# Designing an antibody against a bacterial DUF3168 domain-containing protein

The target sequence: MEEWENTLKEIFNEIDDYLEDMYGGLYPLHPSRSSRGATANKSYDGLFDVGASFSAGYGSQYGRGWIFDIHIATLTQVSSDIRDKIYDDAVRILQALLSEHYPDRNIRVEKDGSVFKIFGDLKILYKKPD

The starting antibody Fv, with its heavy chain (HC) and light chain (LC) each numbered sequentially: VH: QVQLQQSGPGLVKPSGTLSLTCAVSGAPIKRYSPLSWVRQSPGRGLEWIGGILTIGLSDYSPSLKSRVTMSVDQPKNQFSLHLTSVTAADTAVYYCARRYRGLDYWGQGTLVTVSS VL: DIQLTQSPSSLSVSVGDRVTITCRASQAIYKNLAWYQQKPGKAPKLLLYAHNKLQSGVPSRFSGSGSGTDFTLTISSLQPEDFATYYCQHSDLSYFFGGGTKVEIK

Predicted complex (target, then binder):
């Protein structure tokens, strides 16, 4: 859990701030959503909820990894053009920050069907030191 | 308050390289805060040149992409624009601007003339 | 590339007039449009983002509307400081500006 998940959360917080700065004014917030900055967790406020969930990789060409997801907290229909741009921006930032945090590892972010997946040299990130 | 201060030479020879710097003061630059460069020819409209994040990611206008690079010196809160192989068509007032939703803070502008 | 065509290219108006400026995109865009004001010798100033969201510090006499390809900037009662050139910009998918609309004293 420890270092990898903490690093991912830091990375997702930076991506969230970018997306809120750039795109946060495009849509009205879902009525149940707190304003940006109203909570201690960026995934719970503002327009964007940036995260990832583990995937065992069943049926995937890339195997085990983490599915990168951006939820846009609005009742408004979000056009595919804007959604694609948001993901393109976010994935580029994600790859850059992963390379910065793990320069010695082959960690990639690629489209796998309809989702983006973080995969590669992840196994030893959870290995306890001796 | 955030202020953007531009510097760089106002005269560049044809075939040369236009180089400008934008210094940001009033707050530290966030790693993810984009800075854009925009130019304006006398009597013509505004033209977006490109943008760069403090982490080094950049996007360039397709029409200028082959000749433009941008860089950031994060310790100095400075952004730089380089445009190579300039011609008279590149004579313009050049602005740096911060993007937050729109381009909300602008530098003062630098007239760059491309002439022999 | 998305072209933005502003109309009119210029207009002569009096203080107190209602002013409407249009920006037409060459293809449909989702509401990712900004409006800027520029006075001679100065950098542009952001007025509106997301086509109708007022930037902080901008007077409420400025408003925006539109969708698809057609967007408008309205000044409900022109003030002396509003004589300027106005630009629209599609800022998300292409970074093109309109050609500008000069608002000048009659």
């Amino acid at each position: 859990m420890e270092e990898w998940e903490n690093t991912l959360k830091e990375i997702f917080n930076e991506i969230d701030d970018y997306l809120e700065d750039m795109y946060g004014g495009l849509y009205p917030l879902h009525p149940s959503r707190s304003s940006r900055g109203a909570t201690a967790n960026k995934s719970y406020d503002g327009l964007f909820d940036v995260g990832a969930s583990f995937s065992a990789g069943y049926g995937s060409q890339y195997g085990r990894g983490w599915i990168f997801d951006i939820h846009i907290a609005t009742l408004t229909q979000v056009s595919s053009d804007i959604r694609d741009k948001i993901y393109d921006d976010a994935v580029r930032i994600l790859q850059a920050l992963l390379s910065e945090h793990y320069p010695d590892r082959n960690i990639r972010v690629e489209k796998d069907g309809s989702v983006f997946k973080i995969f590669g040299d992840l196994k030893i990130l959870y290995k306890k030191p001796d | 308050q955030v202020q953007l201060q531009q510097s760089g030479p106002g005269l560049v020879k044809p075939s040369g390289t236009l180089s400008l710097t934008c210094a940001v003061s009033g707050a530290p630059i966030k790693r993810y805060s984009p800075l854009s460069w925009v130019r304006q020819s006398p009597g013509r409209g505004l033209e977006w040149i490109g943008g760069i994040l403090t982490i080094g990611l950049s996007d360039y206008s397709p029409s200028l992409k082959s000749r433009v690079t941008m860089s950031v010196d994060q310790p100095k809160n400075q952004f730089s624009l380089h445009l190579t192989s300039v011609t008279a068509a590149d004579t313009a007032v050049y602005y740096c601007a911060r993007r937050y939703r729109g381009l909300d803070y602008w530098g003062q502008g630098t007239l760059v003339t491309v002439s022999s | 590339d998305i072209q933005l065509t502003q109309s009119p290219s210029s207009l002569s108006v009096s203080v107190g007039d209602r002013v409407t400026i249009t920006c037409r995109a060459s293809q449909a865009i989702y509401k990712n449009l900004a409006w800027y004001q520029q006075k001679p010798g100065k950098a542009p100033k952001l007025l509106l983002y997301a086509h109708n969201k007022l930037q902080s510090g901008v007077p409420s006499r400025f408003s925006g509307s539109g969708s698809g390809t057609d967007f408008t900037l309205t000044i409900s009662s022109l003030q002396p400081e509003d004589f300027a050139t106005y630009y629209c910009q599609h800022s998300d998918l292409s970074y093109f500006f309109g050609g500008g609309t000069k608002v000048e004293i009659k």

Every structure and outcome here is a computational prediction, not a measurement.

## The heavy-chain loops and the target's helices

Does HC Arg31Asn/Leu57Met strengthen the starting design's hold on the target? No, predicted binding gets far weaker. HC Arg31 forms salt bridges with target Glu14 and Glu100, while HC Leu57 rests against target Arg92 and Ile93. Neutral asparagine cannot replace those bridges, a plausible cause, but the variant has no reliable placement to inspect.

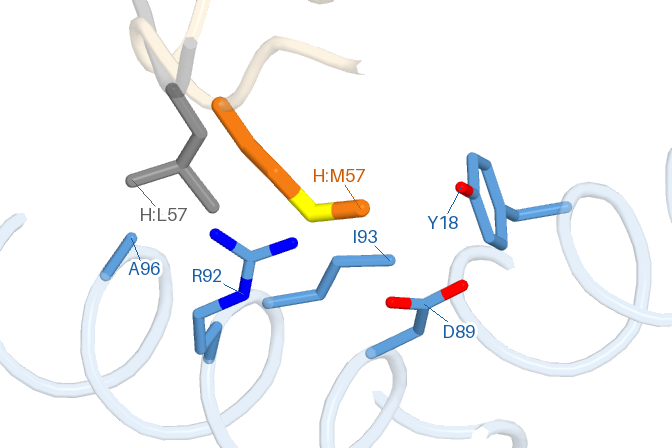
HC Leu57Met near target Arg92, Ile93 and Ala96, with the old side chain gray, the new one orange and the target blue. Only one of the repeated predictions is pictured each time, with dashes for its possible hydrogen bonds; the text goes by what most predictions agree on, which may be fewer bonds.

Imagine instead HC Arg31Asn/Tyr100Gly/Arg101Leu: how would affinity compare? It is predicted to be much lower, with no trustworthy pose. Besides the HC Arg31 bridges, this round removes the HC Tyr100 ring lying against target Asp21 and the HC Arg101 side chain that hydrogen-bonds to the backbone of target Glu20 and Asp21. Any of these losses could matter.

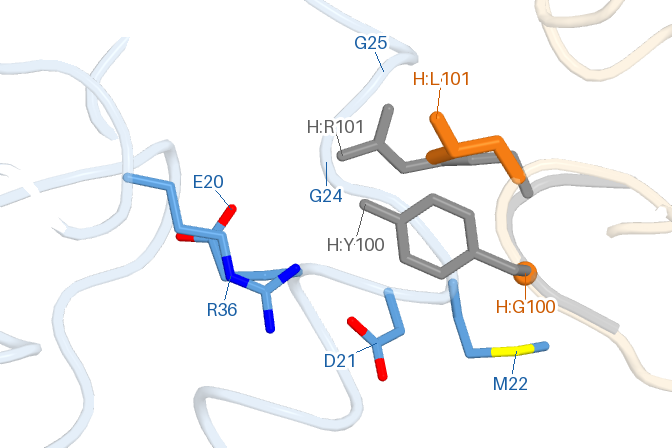
HC Arg101Leu/Tyr100Gly, laid onto the earlier pose, near target Glu20, Asp21 and Met22.

Does HC Leu53Ile/Leu57Phe/Tyr100Gln reduce binding? Yes, sharply, in the prediction. The two leucines cover target Tyr18, Arg92 and Ile93. Their replacements remain hydrophobic, so shape may matter here, or the missing HC Tyr100 ring may be responsible. The modelled complex is too uncertain to tell.

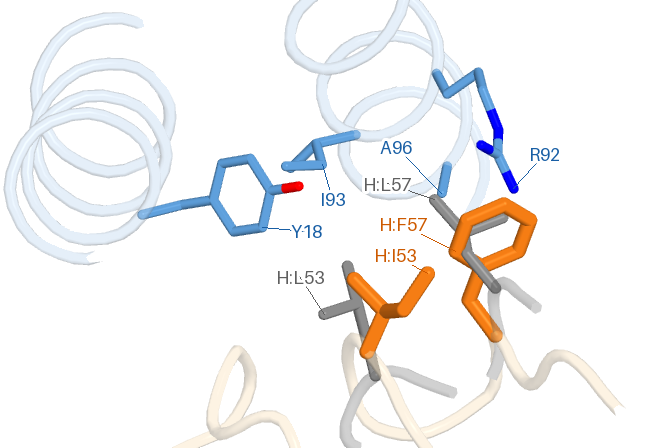
HC Leu57Phe/Leu53Ile near target Tyr18, Arg92 and Ile93.

Should we expect HC Ile55Leu/Arg101Val to enhance affinity, reduce it or be neutral? It is predicted to reduce it greatly, and no convincing pose emerges. HC Ile55 only grazes target Ile93 and Ala96. The likelier cause is HC Val101, whose side chain cannot donate arginine's hydrogen bonds.

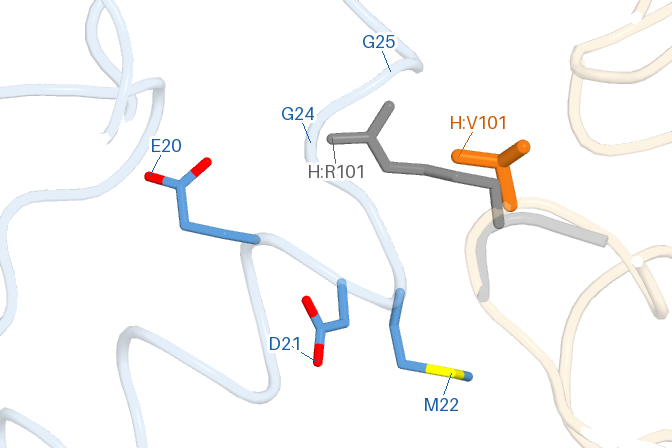
HC Arg101Val near target Glu20, Asp21 and Met22.

Does HC Arg31Lys/Leu57Tyr/Arg99Lys tighten the hold? No, computed binding weakens. HC Lys31 bridges only to target Glu100, suggesting that arginine's broader charged tip better spans both glutamates. HC Tyr57 trades target Ile93 for Ala96, and HC Lys99 only brushes target Met22, which arginine packed against. HC Pro34 gains target Tyr18, but HC Leu53 loses target Ile93, and hydrogen bonds from HC Ser58 to target Arg92 and HC Arg101 to target Glu20 disappear.

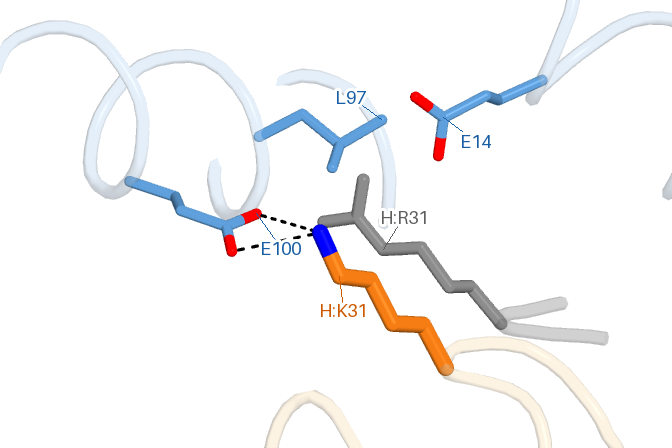
HC Arg31Lys near target Glu14, Leu97 and Glu100.

Suppose the only difference is HC Leu53Arg/Asp59Leu: where does affinity land? Far lower, by prediction, without a dependable pose. HC Asp59 pairs with target Lys85 and Arg92. This round removes that negative charge and puts a positive one against hydrophobic target Tyr18 and Ile93, both plausibly costly.

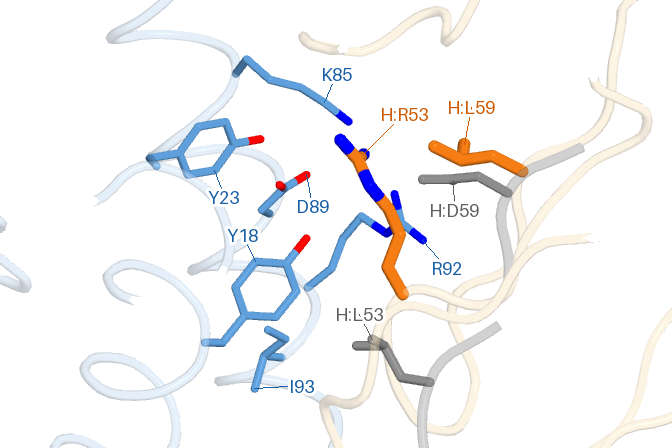
HC Leu53Arg/Asp59Leu, laid onto the earlier pose, near target Tyr18, Lys85, Arg92 and Ile93.

## Where the heavy and light chains share the surface

Does HC Lys30Leu/HC Arg101Leu/LC Leu93Pro weaken binding? Yes, the predicted drop is large, and the placement is uncertain. HC Lys30 and HC Arg101 both sit near the like-charged target Arg36. Any relief from that repulsion seems outweighed, perhaps by lost HC Arg101 hydrogen bonds, or by proline constraining the loop where LC Leu93 meets target Asp81, Ile82 and Lys85.

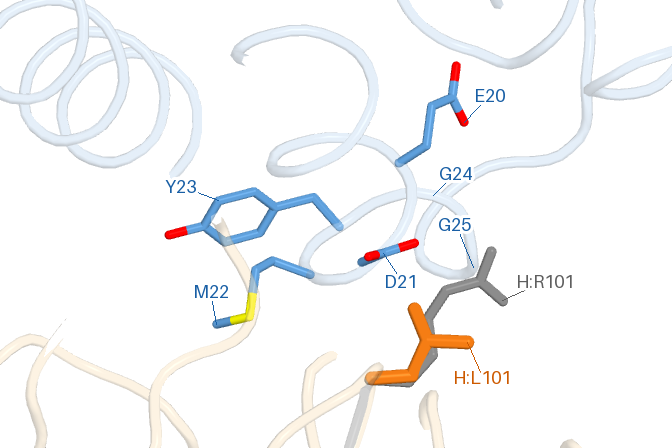
HC Arg101Leu, laid onto the earlier pose, near target Glu20, Asp21 and Gly24.

How would you classify HC Ser58Asn/HC Arg101Ile/LC Leu93His? As strongly affinity-reducing in the model, with no settled pose. HC Ser58 bonds to target Arg92 through its backbone, which asparagine could also do. Suspicion falls again on a hydrophobic residue at HC 101, though the other substitutions cannot be cleared.

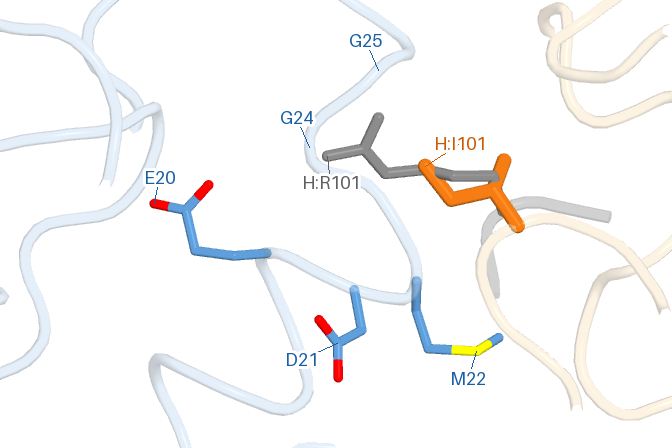
HC Arg101Ile near target Glu20, Asp21 and Gly24.

Does HC Ile55Val/HC Asp59Ser/LC Asp92Tyr strengthen binding? No, it is predicted to be much weaker, and the pose is unreliable. Serine gives up the HC Asp59 salt bridges, while tyrosine adds bulk where LC Asp92 meets target Tyr23. Either seems likelier to matter than trimming the lightly engaged HC Ile55.

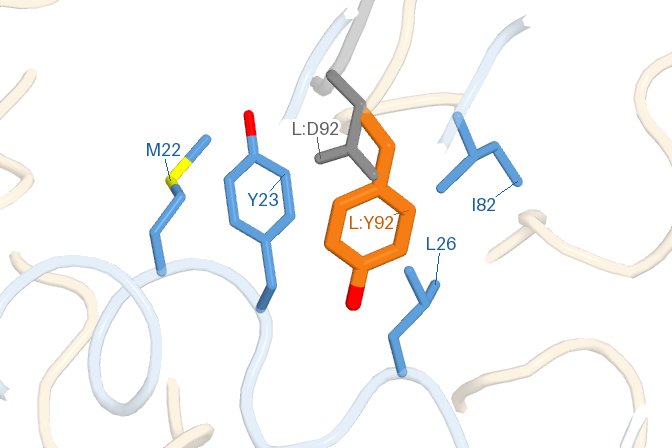
LC Asp92Tyr near target Met22, Tyr23 and Leu26.

Picture a version with HC Leu53Tyr/HC Tyr100Lys/LC Lys53Ser: how does it compare? Its predicted affinity is lower, and its placement doubtful. LC Lys53 hardly reaches target Gly25, so the heavy chain seems the better explanation: tyrosine may crowd target Tyr18 and Ile93, and lysine lacks the ring that lay against target Asp21.

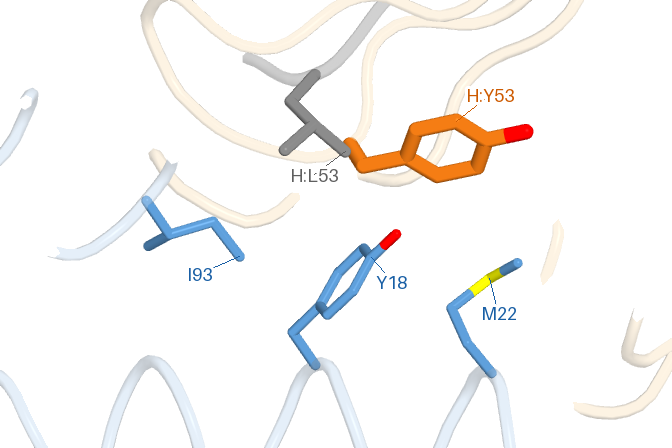
HC Leu53Tyr near target Tyr18, Met22 and Ile93.

Does HC Asp59Leu/Tyr100His reduce binding? Yes, greatly, according to the prediction, which finds no firm pose. Histidine offers target Asp21 a smaller ring, and leucine cannot pair with target Lys85 or Arg92. Every round replacing HC Asp59 has fared badly, suggesting that its charge matters, although it never changes alone.

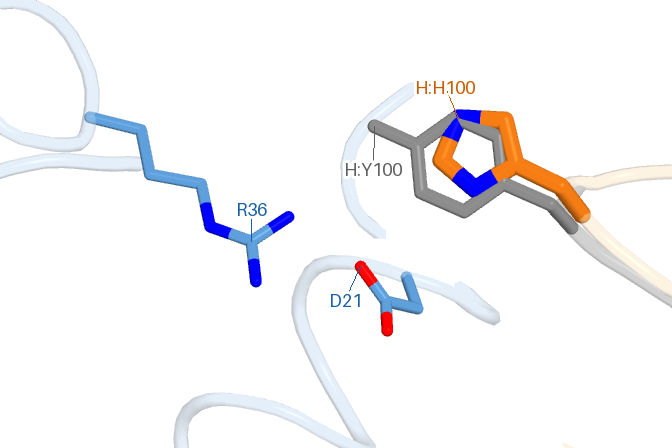
HC Tyr100His near target Asp21 and Arg36.

Is HC Tyr32His/LC Leu93Gly enhancing, reducing or neutral? It is predicted to enhance affinity, and becomes the best design so far. HC Tyr32 lay against target Glu14, Asp17 and Tyr18. Histidine keeps the latter two and adds a hydrogen bond to target Asp21, a natural partner for its ring NH. LC Gly93 gives up most of leucine's contacts, LC Asp92 shifts from target Tyr23 to Lys85, and HC Pro34 gains target Tyr18. The new bond may help, but the two substitutions cannot be separated.

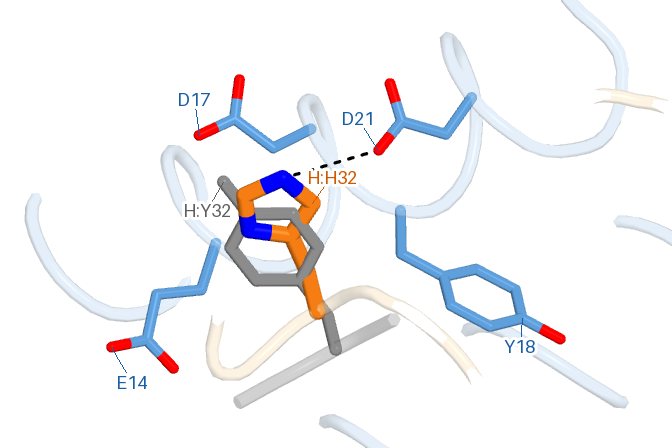
HC Tyr32His near target Glu14, Asp17, Tyr18 and Asp21.

## Around target Met22 and the neighboring loop

Does adding HC Pro34Ser/Arg99Gly/Arg101Asp strengthen this new design's hold? No, predicted binding falls steeply, leaving no credible pose. HC Pro34 and HC Arg99 both cover target Met22, and their replacements offer little hydrophobic surface. HC Asp101 also brings negative charge toward target Glu20 and Asp21, probably a poor match.

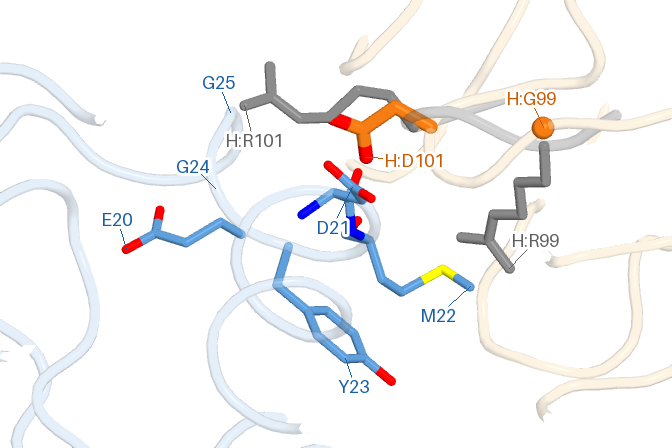
HC Arg101Asp/Arg99Gly near target Glu20, Asp21 and Met22.

Imagine the best design so far with HC Pro34Val/LC Ile29Val: what happens to affinity? It is predicted to rise, and both substitutions are kept. Valine, like proline, presents hydrophobic surface to target Tyr18 and Met22. LC 29 makes no steady target contact before or after, while LC Ala50 newly meets target Leu26. These contacts do not clearly explain the gain.

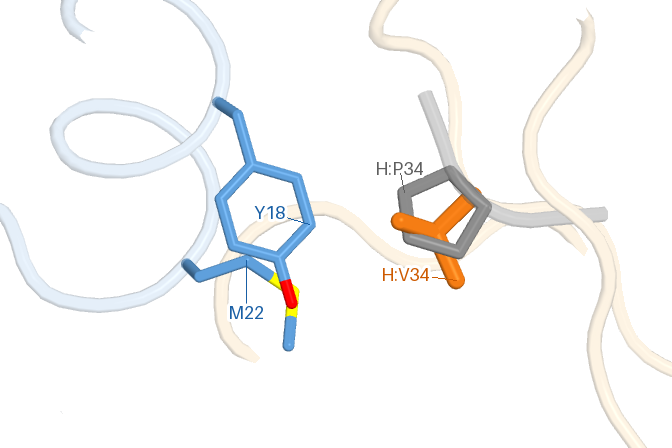
HC Pro34Val near target Tyr18 and Met22.

Does adding HC Arg99Val/LC Lys31Arg/LC Ser91Ala reduce binding? No, predicted binding increases, and all three are carried forward. LC Lys31 merely skimmed target Leu26; arginine hydrogen-bonds to its backbone and lies against both Leu26 and target Tyr27. HC Val99 keeps arginine's contact with target Met22, suggesting that packing there matters more than charge. LC 91 still has no steady target contact, and HC Ile55 loses its packing with target Ile93. The arginine's reach is a plausible but unisolated cause.

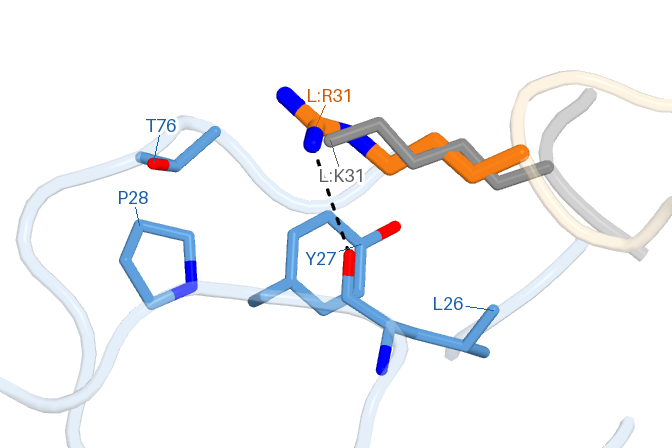
LC Lys31Arg near target Leu26, Tyr27 and Pro28.

## What this target wants

The best design overall carries HC Tyr32His/Pro34Val/Arg99Val and LC Ile29Val/Lys31Arg/Ser91Ala/Leu93Gly. It has a confidently modelled interface and is predicted to bind far better than the start.

Its sequence: VH: QVQLQQSGPGLVKPSGTLSLTCAVSGAPIKRHSVLSWVRQSPGRGLEWIGGILTIGLSDYSPSLKSRVTMSVDQPKNQFSLHLTSVTAADTAVYYCARVYRGLDYWGQGTLVTVSS VL: DIQLTQSPSSLSVSVGDRVTITCRASQAVYRNLAWYQQKPGKAPKLLLYAHNKLQSGVPSRFSGSGSGTDFTLTISSLQPEDFATYYCQHADGSYFFGGGTKVEIK

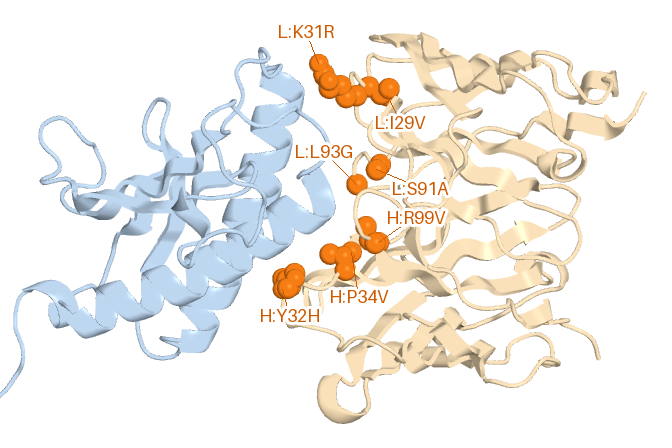
The whole final complex, with the target pale blue, the binder pale orange and side chains that differ from the start as orange spheres.

The predictions favor matched charges: arginine at HC 31 for target Glu14 and Glu100, and aspartate at HC 59 for target Arg92. They favor hydrogen-bond donors, with histidine at HC 32 for target Asp21, and arginines at HC 101 and LC 31 for exposed backbone at target Glu20 and Leu26. HC Tyr100 lies against target Asp21, and LC Tyr30 hydrogen-bonds to target Asp81.

For the hydrophobic surface of target Tyr18, Met22 and Ile93, they favor aliphatic side chains: valines at HC 34 and 99, and leucines at HC 53 and 57. LC 93 can do without a side chain.

They disfavor removing the salt bridges, replacing HC Tyr100 or either leucine, and putting hydrophobic or acidic residues at HC 101. Because every round combines substitutions, these preferences remain inferences.